# Designing a minibinder for a DUF721 domain-containing protein from Thermogladius

Target sequence: MAYIPRGVHPRVFNNMIRDLRGRGLWAERHSYSMRVMYEGRFVASLHFYPGYNIVEVRLYAESPQLNEKLKSLINGVIAQYLPEYRVDVKVIR

Starting binder sequence: SLFAALRAFNNLKAVGYAALARHPDPESQAVILEALDFAFRAEDAFRGGRRTLPDFDVDALERPRGMTRRQFRRFERRLRRRREDVRRRVAQ

The two are predicted to dock like this:
Amino acid sequence: MAYIPRGVHPRVFNNMIRDLRGRGLWAERHSYSMRVMYEGRFVASLHFYPGYNIVEVRLYAESPQLNEKLKSLINGVIAQYLPEYRVDVKVIR
Amino acid sequence: SLFAALRAFNNLKAVGYAALARHPDPESQAVILEALDFAFRAEDAFRGGRRTLPDFDVDALERPRGMTRRQFRRFERRLRRRREDVRRRVAQ
């Protein structure tokens, strides 16, 4: 069996998703990634590296103002539920 | 290494996610999600101990109306490149 590093407990992911949804950010997890919808549009993806405590956040909104809001909200949720994680944010054009 | 494999899966998913952002029409979303489904299934199989990828035929994808032929060929080329990277990392 392949070595699986210490992962994130599913309840932690579920709590993060609930929090994001309460902020109007519809999140859905697939394996070690999340996709995030806002007002019917795909706006962000989160890419986790379990066991390495890194998450890459990719922001896709066309509005720079929306991307700054997304960065702030997503960072805050990650800091609350996964405070040990390093967050690398990239805006994708 | 395990990190390299995780990065390869995340890079493959990133191709699909970038395309979802660029092509919001439902037909494009459906084709792109088909490709993302492969990435999700492949990563799940890897977590389950598999060292080979599930079947996925990029050439069988049909170009949606919301993508030009050039955009679709680029999408397919990026998918193939990242799928090959994942295949190599999973085999290690």

Every structure and outcome here is a computer prediction, not a laboratory measurement.

## Glu43 to Asp and Arg51 to Tyr

Binder Glu43, in the second helix, packs against and hydrogen-bonds to target Ser31, while loop residue Arg51 makes no lasting contact. With Asp43 and Tyr51, would predicted binding be better or worse than the starting design's?

Worse. The shorter Asp43 keeps the hydrogen bond but loses the packing, which Tyr51's new contact with target Ala2 may not repay. Only substitutions that improve the prediction are carried forward, so the start remains the best design so far.

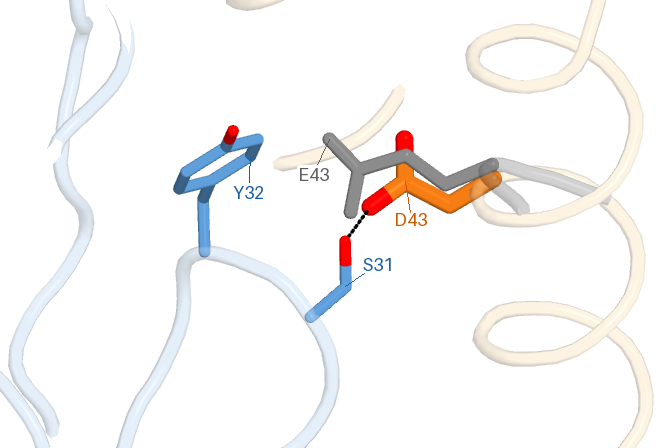
Glu43 to Asp near target Ser31 and Tyr32, with the old side chain gray, the new one orange and target residues blue. Dashes in these pictures mark polar contacts in a single prediction; the description keeps to bonds found in a majority of the models.

## Tyr17 to Trp

Tyr17, in the binder's first helix, hydrogen-bonds to target Ser33 and lies against Arg35, Phe42, Ser45, His47 and Tyr60. True or false: with Trp here, predicted binding falls below the best design so far.

True, by a wide margin. Trp17 keeps those packing partners but loses the hydrogen bond, and binder Leu20 leaves target Phe42. The larger ring probably fits this site poorly.

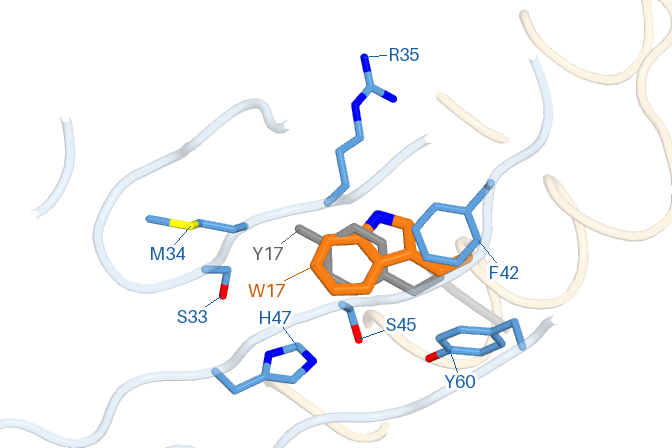
Tyr17 to Trp among target Ser33, Arg35, Phe42, His47 and Tyr60.

## Leu20 to Phe and Glu43 to Lys

Binder Leu20 rests on target Phe42, and binder Glu43 bonds to target Ser31. Determine whether the Phe20 and Lys43 variant retains, exceeds or falls short of the current predicted binding.

It falls far short, with no reliable binding arrangement. Crowding at position 20 or charge reversal at 43 could be responsible.

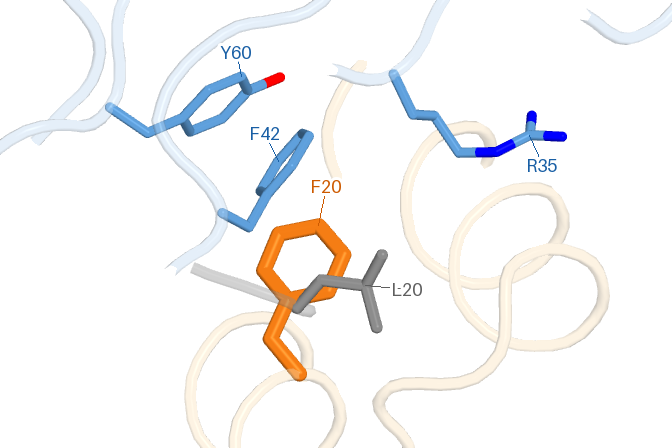
Leu20 to Phe beside target Arg35, Phe42 and Tyr60.

## Lys13 to Gln and Leu20 to Ser

Binder Lys13 packs against and hydrogen-bonds to target Ser33, two helical turns from Leu20 and its target partner Phe42. Would Gln13 and Ser20 raise or lower predicted binding?

They lower it. Gln13 keeps only the hydrogen bond, while Ser20 still touches Phe42. Reduced packing may matter, but neither substitution can be singled out.

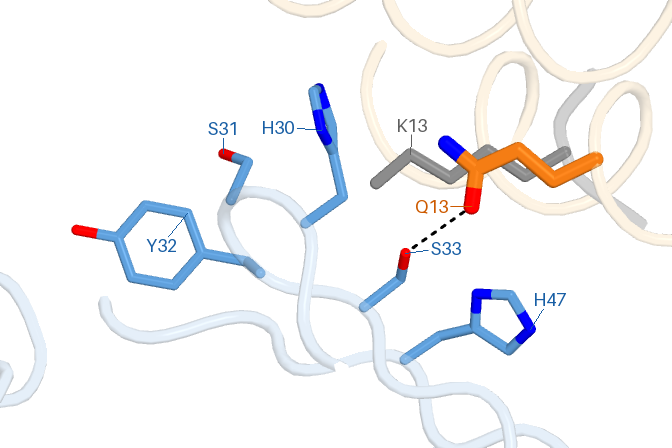
Lys13 to Gln near target Ser33 and His47.

## Leu20 to Glu and Ala21 to Phe

Both binder residues touch target Phe42, and Ala21 also meets target Tyr60. True or false: Glu20 with Phe21 is expected to bind less well than the best design so far.

True, and far less well: no dependable complex emerges. A charge against an aromatic face could be costly, as could a ring in a space that fits a methyl group.

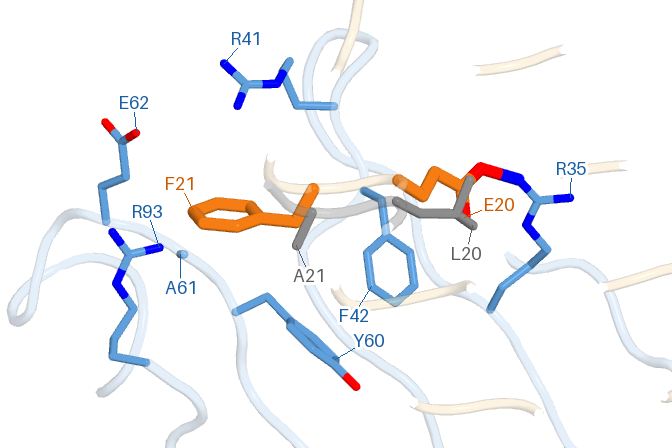
Leu20 to Glu and Ala21 to Phe near target Arg41, Phe42 and Tyr60.

## Ala18 to Pro and Arg51 to Ile

Binder Ala18 grazes target Tyr60, and binder Arg51 has no regular partner. Does the Pro18 and Ile51 variant match, exceed or fall short of the current predicted binding?

It falls far short, and its placement is uncertain. Proline lacks the backbone NH that helices use for hydrogen bonding and may distort the first helix, though Ile51 could contribute.

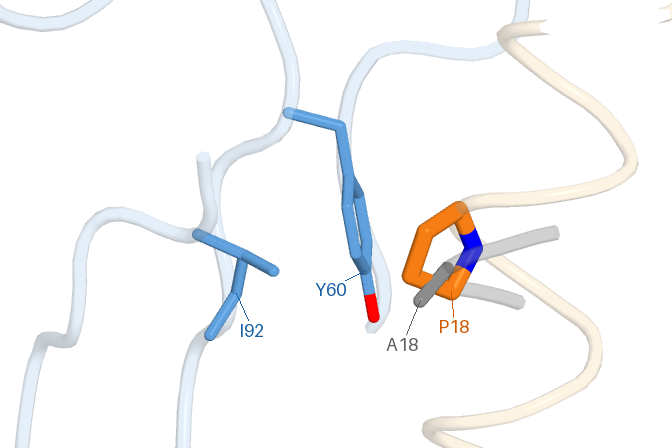
Ala18 to Pro near target Tyr60 and Ile92.

## Phe46 to Gly

Phe46, in the binder's second helix, has no persistent target contact. Would Gly here be predicted to bind better or worse?

Much worse, with no trustworthy pose. Target contacts do not explain this. Replacing a large hydrophobic residue with flexible glycine may undermine the binder's own fold.

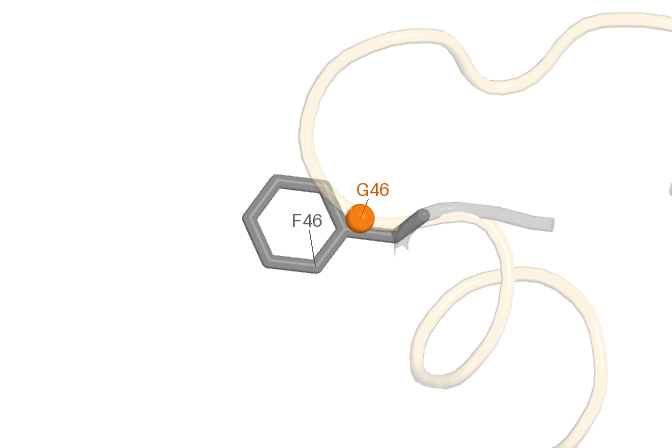
Phe46 to Gly, overlaid on the earlier design's pose, with no target residue near enough to draw.

## Leu2 to Arg and Ala35 to Val

Binder Leu2 sits against target Pro5, while Ala35, in the second helix, has no steady partner. True or false: Arg2 with Val35 weakens predicted binding.

False; the prediction improves, and both are carried forward. Arg2 only brushes target Tyr52, and Val35 stays off the interface. Binder Phe3 and Phe40 gain contacts with target Ile54 and Ser33, respectively, but the Ile54 contact also appears in poorer variants, so the cause is unclear.

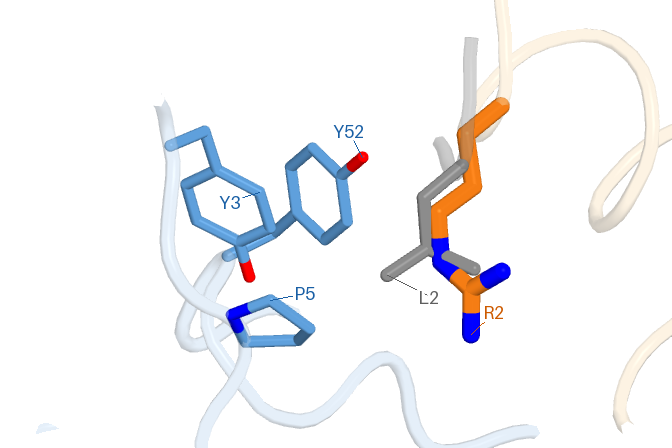
Leu2 to Arg near target Tyr3, Pro5 and Tyr52.

## Ala14 to Lys and Arg22 to Trp

Binder Ala14 lies just within reach of target Arg58 and Tyr60, and binder Arg22 is near the similarly charged target Arg93. Determine how Lys14 with Trp22 compares with the best design so far.

Its predicted binding falls far short, without a reliable pose. Lys14 may be repelled by Arg58, or Trp22 may be too bulky.

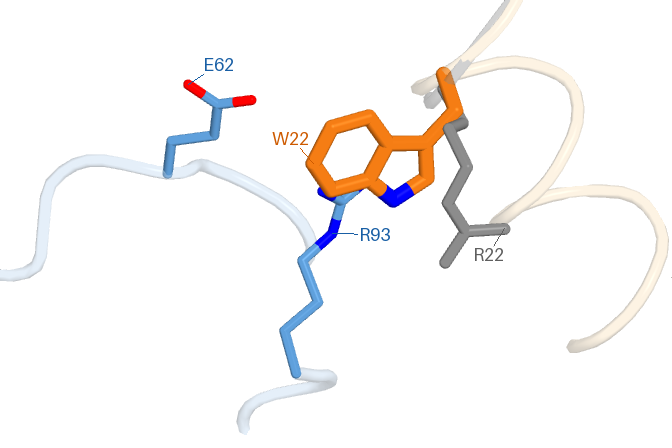
Arg22 to Trp, overlaid on the earlier design's pose, near target Glu62 and Arg93.

## Asn10 to Pro

Binder Asn10 hydrogen-bonds to target His47 and Tyr49, packs against His47 and has a backbone hydrogen bond with target Arg58. Would Pro be predicted to bind better or worse?

Neither; it is about the same, and Asn10 stays. Pro10 loses the side-chain hydrogen bonds but keeps the packing and backbone bond. A new salt bridge from binder Arg7 to target Glu56 may compensate.

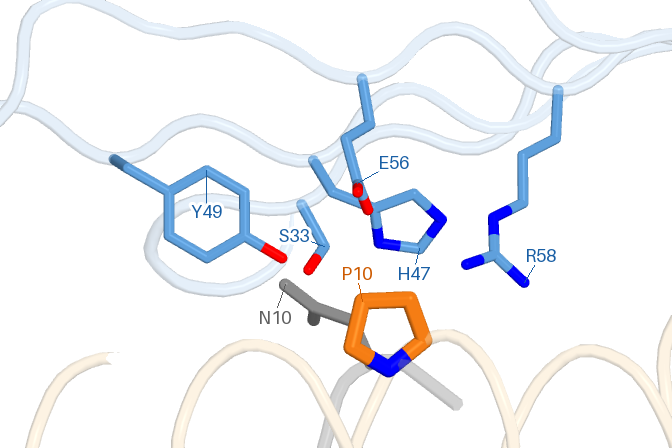
Asn10 to Pro near target His47, Tyr49, Glu56 and Arg58.

## Phe3 to Arg and Ala14 to His

Binder Phe3 nestles against target Tyr49, Tyr52 and Ile54, while binder Ala14 skims target Arg58 and Tyr60. True or false: Arg3 with His14 is expected to bind less well than the best design so far.

True, by a large margin, and the binder shifts position. His14 hydrogen-bonds to Tyr60 and packs against it and target Ile92, but Arg3 retains only Tyr52. Losing the ring from this hydrophobic patch plausibly outweighs those gains.

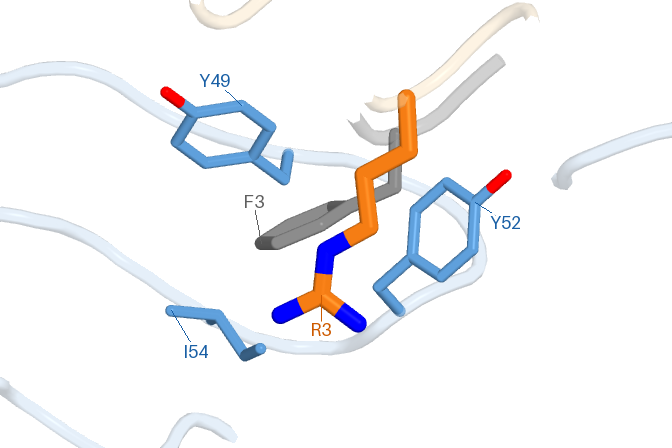
Phe3 to Arg beside target Tyr49, Tyr52 and Ile54.

## Asn10 to Tyr and Tyr17 to Val

Binder Asn10 bonds to target His47 and Tyr49. Binder Tyr17 covers target Arg35, Phe42, Ser45, His47 and Tyr60, now without its Ser33 bond. Does Tyr10 with Val17 retain, exceed or fall short of the current predicted binding?

It falls far short, with no convincing complex. Valine probably cannot span the tyrosine's site, and Tyr10 may add crowding.

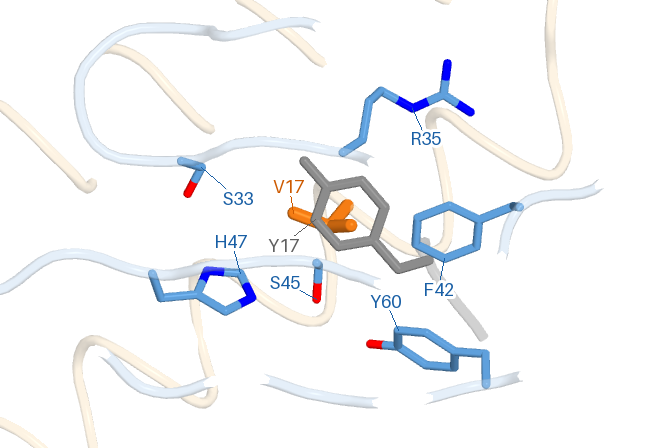
Tyr17 to Val among target Arg35, Phe42, Ser45, His47 and Tyr60.

## Tyr17 to Phe and Ala21 to Asp

Binder Tyr17 and Ala21 both touch target Phe42 and Tyr60, and Ala21 has a backbone hydrogen bond with target Arg41. Would Phe17 with Asp21 improve or worsen predicted binding?

They worsen it greatly, leaving the pose uncertain. Phe removes only a hydroxyl, so a charge pressed against aromatic rings at position 21 is a plausible cause, though the effects are not separated.

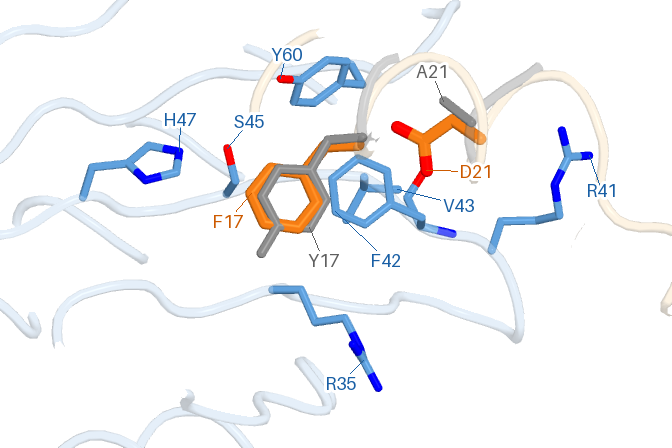
Tyr17 to Phe and Ala21 to Asp, overlaid on the earlier design's pose, near target Arg41, Phe42 and Tyr60.

## Tyr17 to Ile and Phe40 to Lys

Binder Tyr17 fills the site around target Phe42 and His47, while Phe40, in the second helix, leans on target His30 and Ser33. True or false: Ile17 with Lys40 falls below the best design so far in predicted binding.

True, far below, and no reliable arrangement appears. Removing both rings likely costs broad packing against the target's strands.

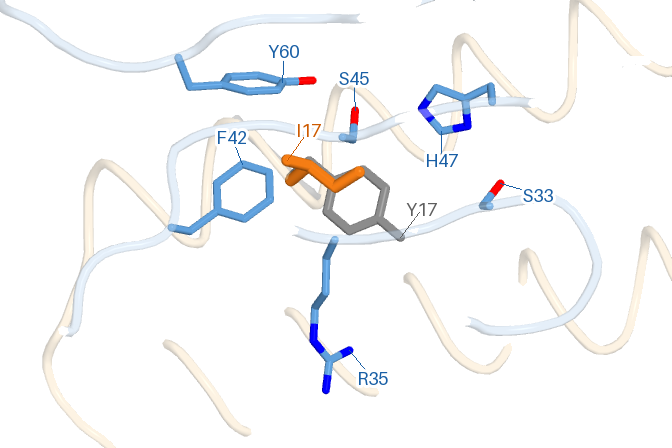
Tyr17 to Ile, overlaid on the earlier design's pose, among target Arg35, Phe42, His47 and Tyr60.

## Ala18 to Lys

Binder Ala18 makes only glancing contact with target Tyr60. Determine whether Lys18 retains, exceeds or falls short of the current predicted binding.

It exceeds it and is carried forward. Lys18 packs against target Tyr60 and Ile92, and binder Arg22 gains hydrogen bonds to their backbones. Lysine suits a helix, and its long carbon chain probably reaches surface that alanine cannot.

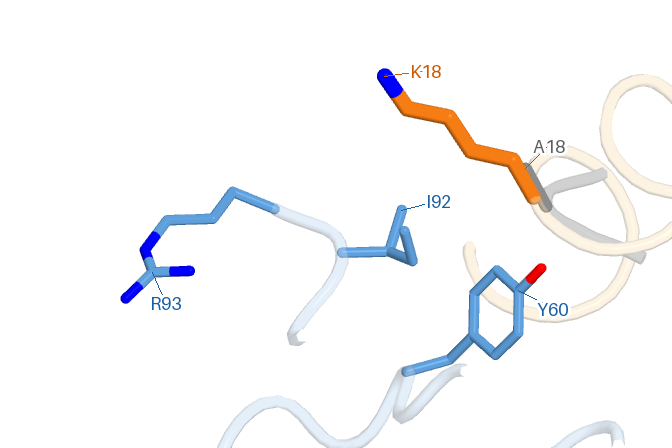
Ala18 to Lys near target Tyr60, Ile92 and Arg93.

## Pro24 to Arg and Phe40 to Leu

Binder Pro24, in a loop, touches target Arg41, and binder Phe40 touches target His30 and Ser33. Would Arg24 with Leu40 be predicted to bind better or worse than the best design so far?

Worse. Arg24 forms a salt bridge with target Glu62 but sits near the positive Arg41, and Leu40 keeps only His30. Binder Ala21 and Arg22 also lose hydrogen bonds. Together these costs may outweigh the bridge.

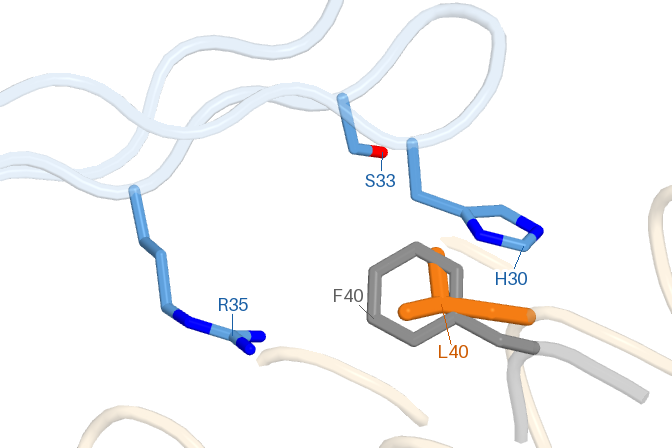
Phe40 to Leu near target His30, Ser33 and Arg35.

## Ala14 to Asp and Leu20 to Gly

Binder Ala14 lightly contacts target Arg58 and Tyr60, and binder Leu20 lies on target Phe42. True or false: Asp14 with Gly20 reduces predicted binding.

False; it improves, and both are kept. Asp14 forms a salt bridge with Arg58, hydrogen-bonds to Tyr60 and packs against Tyr60 and target Ile92. Gly20 hardly touches the target, but binder Leu36 now reaches Phe42. Complementary charge is a likely benefit, though this trial does not isolate it.

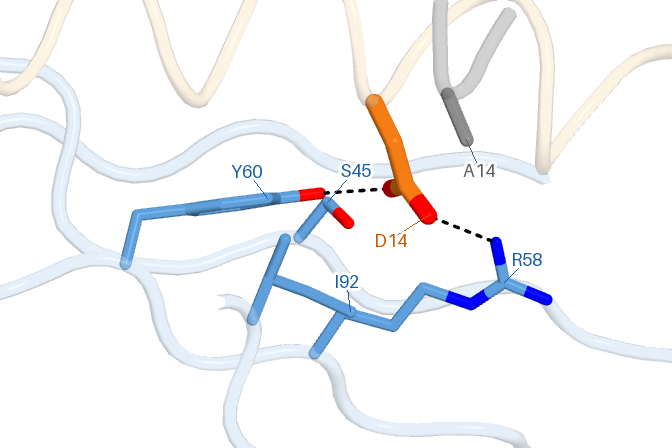
Ala14 to Asp near target Arg58, Tyr60 and Ile92.

## The resulting design

The best design overall carries Leu2 to Arg, Ala14 to Asp, Ala18 to Lys, Leu20 to Gly and Ala35 to Val. It is predicted to bind far better than the start, with a confidently modelled interface.

Final binder sequence: SRFAALRAFNNLKDVGYKAGARHPDPESQAVILEVLDFAFRAEDAFRGGRRTLPDFDVDALERPRGMTRRQFRRFERRLRRRREDVRRRVAQ

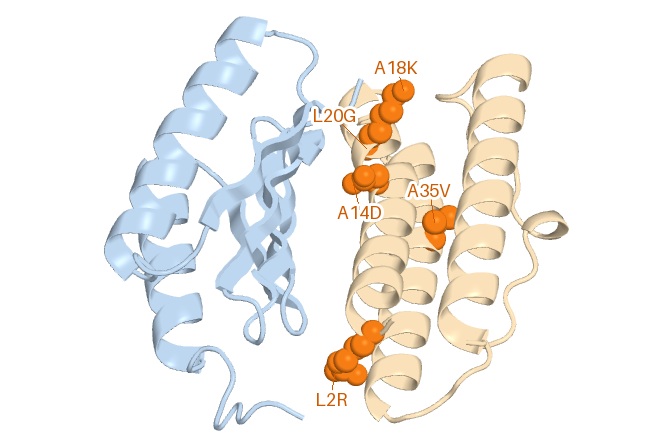
The final complex, with the target pale blue, the binder pale orange and side chains that differ from the start as orange spheres.

## What this target wants from a binder

The predictions favor a helix laid across the target's strands and held by aromatic residues: binder Tyr17 against target Arg35, Phe42, Ser45 and Tyr60, and binder Phe3 against target Tyr49 and Tyr52. From the second helix, binder Leu36 meets target Phe42 and binder Phe40 meets target His30.

Around these, they favor matched charges, with binder Asp14, Arg7 and Arg22 facing target Arg58, Glu56 and Glu62, respectively. Binder position 18 benefits from lysine's reach toward target Ile92, while position 10 accepts Asn or Pro.

They disfavor Trp at binder position 17 and Gly at 46, even though the latter lies off the interface. Evidence from paired substitutions also cautions against other replacements of Tyr17, bulk or charge at 21, Pro at 18, positive charge facing the target's arginines, and losing the rings at 3 and 40.